Substitutions in a minibinder against a Streptomyces DUF6415 protein

The target is a DUF6415 family natural product biosynthesis protein from Streptomyces.

Target sequence: MDWNEVYDDLDTILHGEEEISHHAAGPSGGAPLPNYNNDALTQRFLMALKLLVARALRDKADEKHPDIAALIRQARTLRAEVLAGDAGQTIGLVRKLARLTLDLAELLEEAGIVRGLVEC

Starting binder sequence: MFTEEEVKKLREAVHDLLLISFDITIILFDHFSQKKKKDKKVVSLMYQLIKLIDALNDFVNKAEEEAKQ

Computed backbone of the complex, before any changes:
């Protein structure tokens, strides 16, 4: 997993959300991001989220930090929403997944657990 | 009552189960995306699995509290 690419994707998706709210719904009425990549982004964020959850559980962060435990529970629920999506993955669901992934990564960094996610 | 060692083994098993369920989710999502078709029965099974894992996690948390006494 190339975490630099994951963080770039997170930044793009979450900043793209802010740009969309600026009235420019797109003159073409299309998605502001490459919407044909929503399934690929969903796959990438699911894999990143799984790795963060695995690291948190290995270091028992869910036992020590209630906020991390809560995010892991949200991750379980969000997986079911991703599978249940009616017409493929919407940008809104991709953004929920991106937000959860970033929030968990940040909490793990604050706890001193995540230090080697970016290979270098 | 469970011993502290039994609680540790249970917690590790529930953690493994959570990660396996994550892997199943990723496999199912990839398959559904390729087919552009979702099986609602399988999605329902994953919801039930999530509930079972939550219940097992709660059980282990209670067993841990008792073992510390």
């Amino acid at each position: 997993m190339d975490w630099n690419e994951v963080y770039d994707d997170l930044d793009t998706i979450l900043h793209g959300e802010e740009e969309i709210s600026h009235h420019a719904a797109g003159p073409s009425g299309g998605a502001p991001l490459p919407n044909y990549n929503n399934d690929a982004l969903t796959q990438r964020f699911l894999m990143a989220l799984k790795l963060l959850v695995a690291r948190a559980l290995r270091d028992k962060a869910d036992e020590k930090h209630p906020d991390i435990a809560a995010l892991i529970r949200q991750a379980r629920t969000l997986r079911a929403e991703v599978l249940a999506g009616d017409a493929g993955q919407t940008i809104g669901l991709v953004r929920k997944l991106a937000r959860l992934t970033l929030d968990l990564a940040e909490l793990l960094e604050e706890a001193g657990i995540v230090r080697g996610l970016v290979e270098c | 009552m469970f011993t502290e060692e039994e609680v540790k083994k249970l917690r590790e098993a529930v953690h493994d189960l959570l990660l396996i369920s994550f892997d199943i989710t990723i496999i199912l999502f990839d398959h559904f995306s390729q087919k552009k078709k979702k099986d609602k029965k399988v999605v329902s099974l994953m919801y039930q699995l999530i509930k079972l894992i939550d219940a097992l996690n709660d059980f282990v948390n209670k067993a841990e509290e008792e073992a510390k006494q």

Every structure and outcome here comes from computational prediction, and none has been measured.

Round 1 is S21K, and the predicted call is far worse. S21, on the binder's first helix, hydrogen bonds with target R79, partly through backbone atoms. With lysine there, the binder has no reliable placement on the target. A long, positive side chain beside an arginine probably brings both crowding and repulsion. The starting design remains the template, meaning the best design so far, on which each substitution is made.

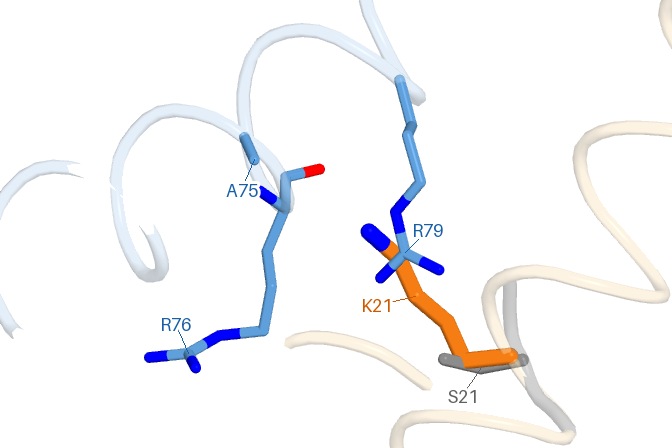
S21K laid onto the template's pose near target A75, R76 and R79, with the old side chain gray, the new one orange and target residues blue. The close-ups each come from a single predicted structure, whose polar contacts are dashed; only those that persist from model to model count as bonds in the text.

Round 2 tries S21T, and its predicted affinity is severely compromised. Threonine keeps a hydroxyl that could bond to target R79, yet the complex again cannot be modelled with confidence. Since lysine and threonine are both bigger than serine, the simplest inference is that this spot has little room, even for a methyl group.

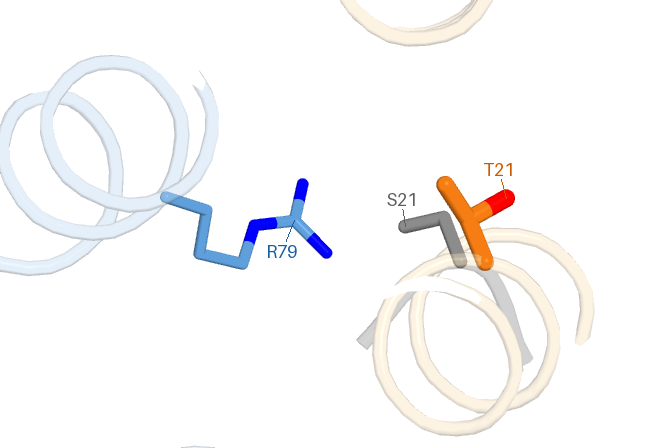
S21T laid onto the template's pose beside target R79.

In round 3, K38L is expected to bind far worse than the template. K38 sits in the loop between the binder's helices, hydrogen bonding to the backbone of target V82, L83 and G85 and resting against L83 and G85. Lysine's amino group suits the exposed carbonyls at the end of a helix. Leucine has no such donor, which may be why the variant finds no dependable binding position.

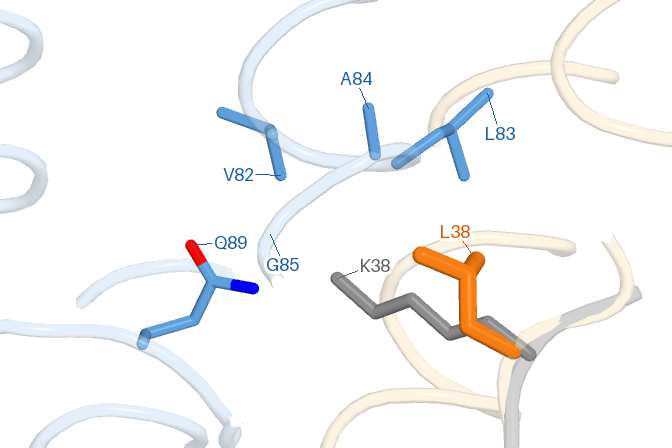
K38L overlaid on the template's pose with target V82, L83, A84 and G85.

Predicted binding after F22M, in round 4, is sharply reduced. F22 on the first helix nestles among target L49, K50, V53 and R79, whereas the methionine variant's placement is uncertain. Methionine is also hydrophobic, but this template may depend on a broad, rigid ring to hold it in place.

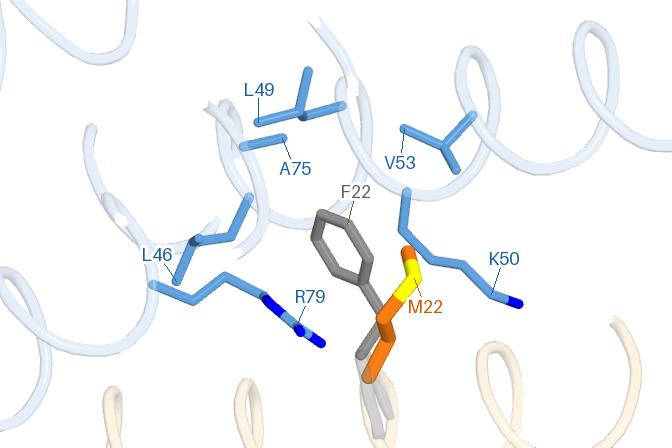
F22M overlaid on the template's pose among target L49, K50, V53 and R79.

Round 5 is S33Y, and the computed call is no real difference. S33, late in the first helix, touches target D39 and hydrogen bonds to it. Tyrosine keeps the contact and drops the bond, suggesting that the bond is dispensable and that there is room for a ring. The template keeps serine.

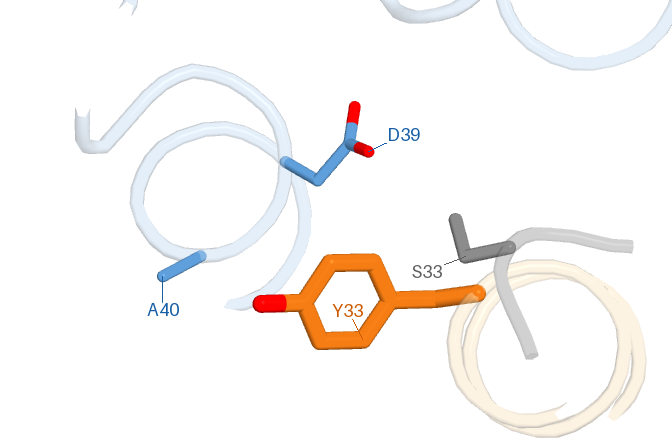
S33Y beside target D39 and A40.

For F32P in round 6, modelled affinity is heavily compromised. F32 has no consistent contact with the target in this template, so lost contacts do not explain why the variant cannot be placed reliably. The likelier cause is structural, since proline lacks a backbone NH and can distort the end of the first helix.

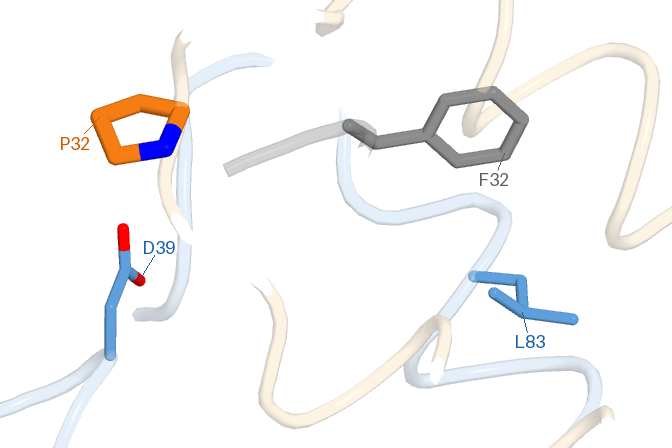
F32P laid onto the template's pose with target D39 and L83.

Versus the template, round 7's F22I is predicted to bind far worse. In place of the ring's fit against target L49, K50, V53 and R79, no convincing arrangement emerges. Isoleucine is shorter and branches close to the backbone. Taken with methionine, it suggests that hydrophobicity alone is not enough here in the starting design.

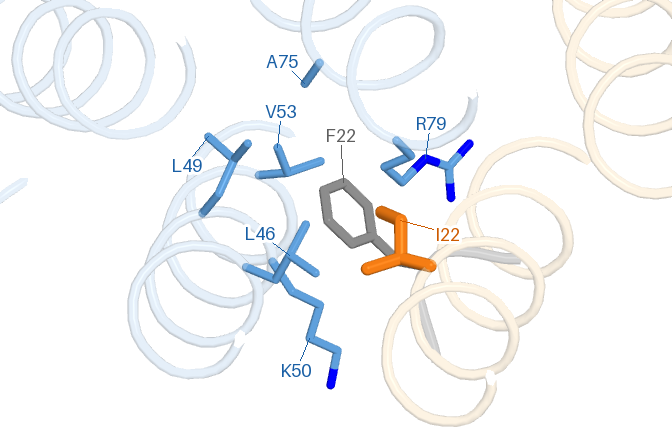
F22I overlaid on the template's pose among target L49, K50, V53 and R79.

Round 8 brings Y47A, and binding, as predicted, is improved. Y47 on the binder's second helix leans on target A80, while alanine makes no lasting contact. Elsewhere, binder L18 gains a backbone hydrogen bond to target R79, and binder S33 loses its bond to target D39. Removing the bulky ring may let the helices seat more comfortably. Y47A goes into the template.

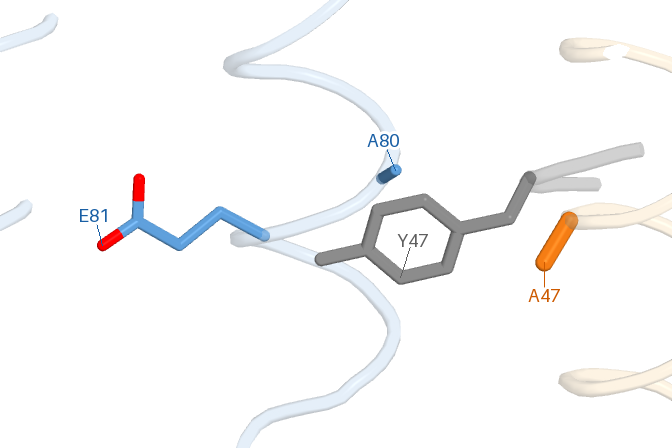
Y47A beside target A80 and E81.

Round 9 is N57Y, and the predicted call is far better. N57 on the second helix only grazes target R76, whereas tyrosine lies against it. An aromatic ring offers a broad surface for arginine's long chain and flat charged group, which plausibly explains the gain. Binder F22 also picks up target A75, and binder S33 regains its bond to target D39, though the new L18 bond disappears. N57Y is carried forward with Y47A.

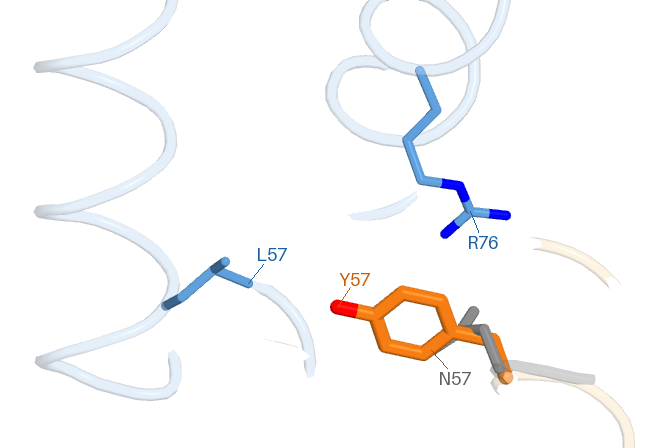
N57Y with target L57 and R76.

In round 10, computed affinity for Y57F is essentially unaltered. Phenylalanine sits against target R76 just as tyrosine does. The two differ only by a hydroxyl, so the ring appears to be what matters. Y57 stays.

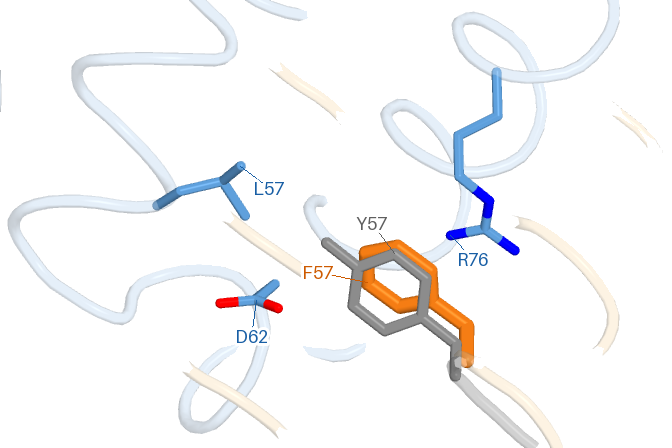
Y57F with target L57, D62 and R76.

Round 11's F29N is predicted to bind better than the template. F29 on the first helix contacts target D39, T42, Q43, L46, V82 and Q89, a largely polar patch. Asparagine still touches L46 and hydrogen bonds to Q43 and Q89, so its amide seems a better match for those glutamines. Binder S21 and I26 also gain backbone hydrogen bonds to target R79 and Q43, respectively, and binder F22 reaches target L46. F29N joins the template.

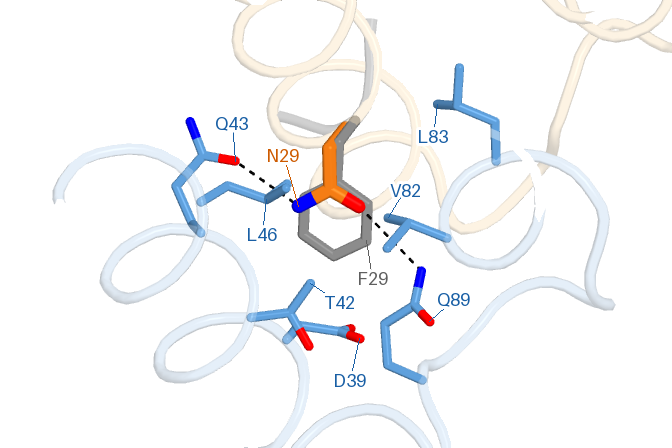
F29N among target D39, T42, Q43, L46, V82 and Q89.

After E12N in round 12, predicted binding is more or less unchanged. Glutamate and asparagine at this first-helix position both just brush target K60, so the negative charge probably contributes little. Some contacts shift elsewhere, notably around binder K38, with no clear net effect. The template keeps E12.

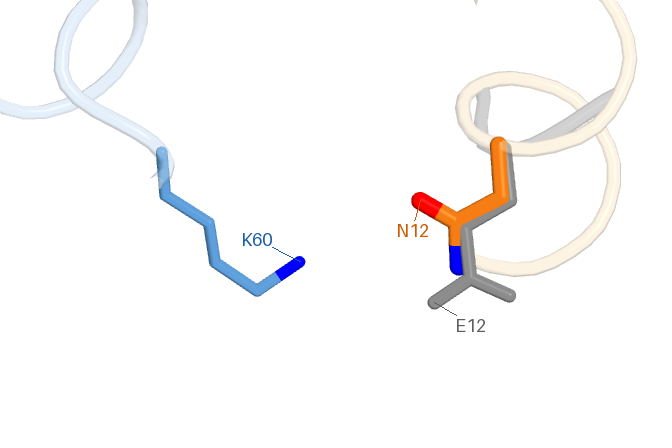
E12N near target K60.

Round 13 is I26L, and the modelled call is about the same. From the first helix, either residue lies against target L46, M47 and K50 and keeps the backbone hydrogen bond to target Q43. This mostly nonpolar patch seems to accept both shapes, although binder F22 slips away from target L46. I26 is retained.

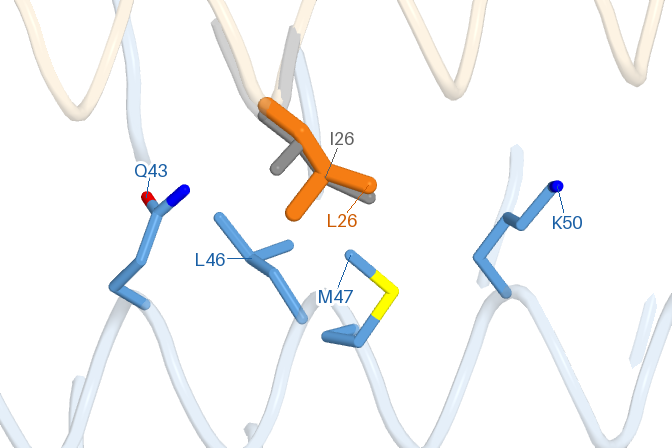
I26L with target Q43, L46, M47 and K50.

Predicted affinity for D23P, in round 14, is badly compromised. D23 forms a salt bridge with target K50, and proline still touches that lysine but has no charge to pair with it. The binder also loses S21's backbone bond to target R79 and two nonpolar contacts, F22 with target L46 and L28 with target L83, despite new packing elsewhere. Proline probably strains the first helix too, and this round cannot separate that from the lost charge.

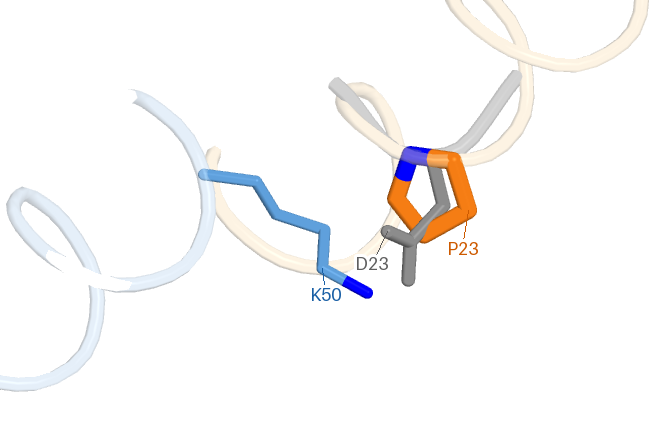
D23P beside target K50.

Compared with the template, N29L in round 15 is expected to bind worse. Asparagine's hydrogen bonds to target Q43 and Q89 give way to a backbone bond with Q43 and nonpolar contact with target V82 and L83. The backbone bonds at binder S21 and I26 go too. With both leucine and phenylalanine ranking below asparagine, this position seems to reward polar pairing over hydrophobic bulk.

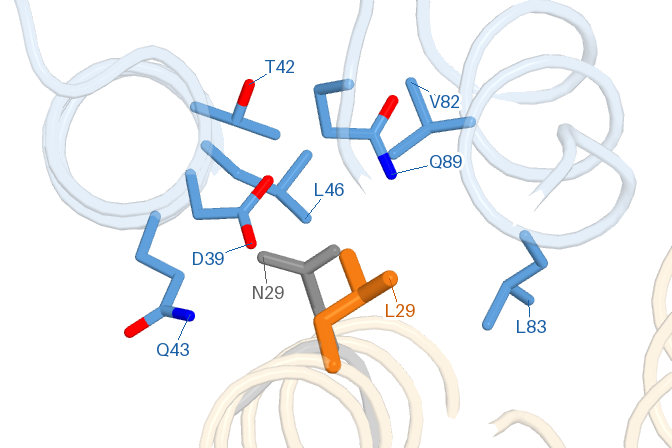
N29L among target Q43, L46, V82, L83 and Q89.

Round 16 applies F22M to the current template, and modelled binding is roughly unchanged. Methionine keeps the contacts with target L49, K50 and R79 and trades L46 for V53, while binder L19 gains target V53 and binder T25 gains target L46. The same substitution is very costly in round 4, so the three substitutions adopted since may together steady the interface enough to tolerate a flexible side chain. F22 stays.

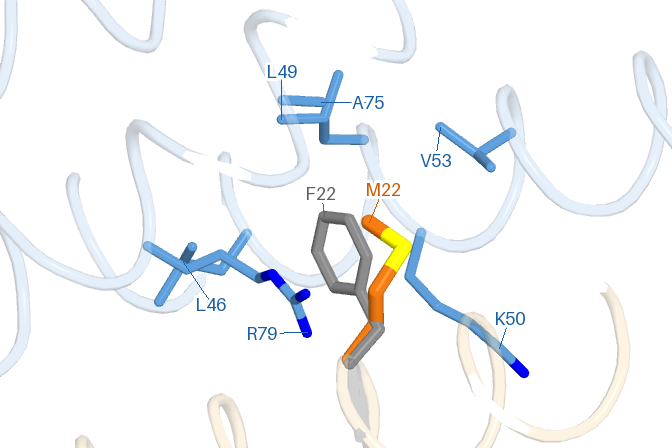
F22M among target L46, L49, K50, V53 and R79.

Round 17 is K38M, and the computed call is worse. Lysine's hydrogen bonds to the backbone of target V82, L83 and G85 vanish, and methionine finds no stable contact of its own. Contacts also rearrange around binder T25 and N29. Methionine has a similar reach but, like leucine, no amino group, which points to that group as the loop's anchor.

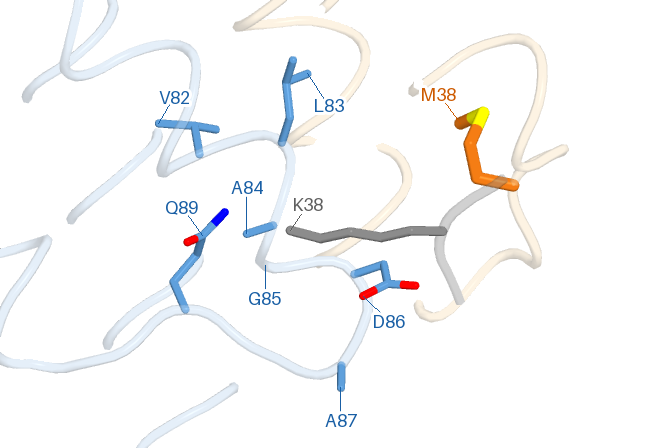
K38M with target V82, L83, A84, G85 and D86.

With S33T in round 18, expected affinity is practically unaltered. Threonine touches target D39 as serine does, while binder F22 and L28 lose contact with target L46 and L83, respectively, at no evident cost. As the tyrosine variant also suggests, position 33 looks permissive. The template keeps S33.

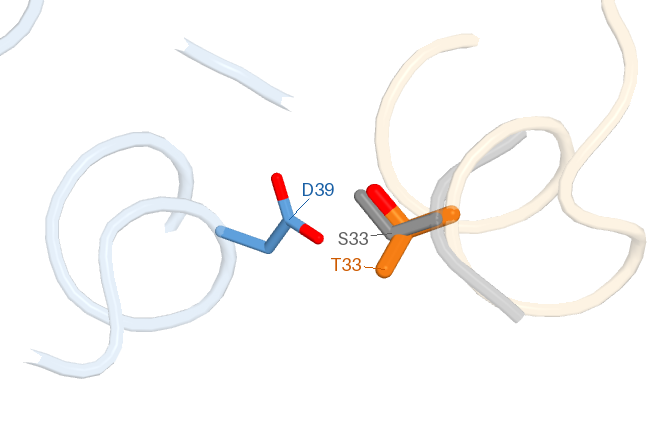
S33T beside target D39.

The best design overall is the one from round 11. It carries F29N, Y47A and N57Y, has a confidently modelled interface and is predicted to bind far better than the start.

Final binder sequence: MFTEEEVKKLREAVHDLLLISFDITIILNDHFSQKKKKDKKVVSLMAQLIKLIDALYDFVNKAEEEAKQ

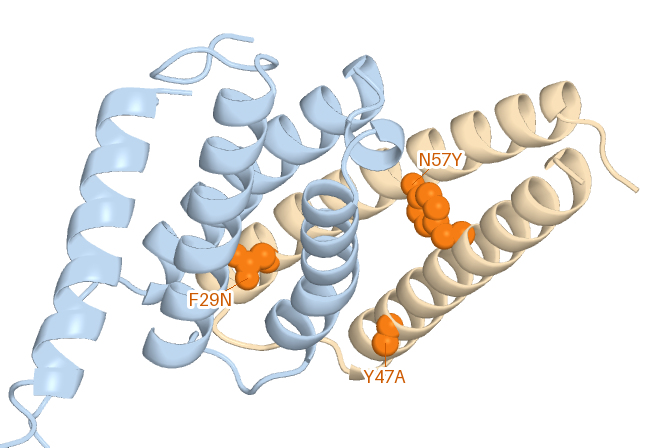
The whole final complex, with the target pale blue, the binder pale orange and the substituted side chains N29, A47 and Y57 as orange spheres.

Against this target, the predictions favor a first helix with hydrophobic side chains at binder positions 22 and 26, facing the surface around target L46 and K50. Phenylalanine is the safest choice at 22, since methionine is tolerated only in the improved template, while isoleucine or leucine serves at 26. Around that core they favor matched polar groups: a small serine at 21 for target R79, aspartate at 23 for target K50, asparagine at 29 for target Q43 and Q89, and lysine at 38 for the backbone of target V82, L83 and G85.

On the second helix, the predictions prefer an aromatic ring at 57 against target R76, and alanine over tyrosine at 47. Binder positions 12 and 33 accept the substitutions tried. The changes to avoid are larger residues at 21, isoleucine at 22 (tried only on the starting design), hydrophobic residues at 29 or 38, and proline in the first helix.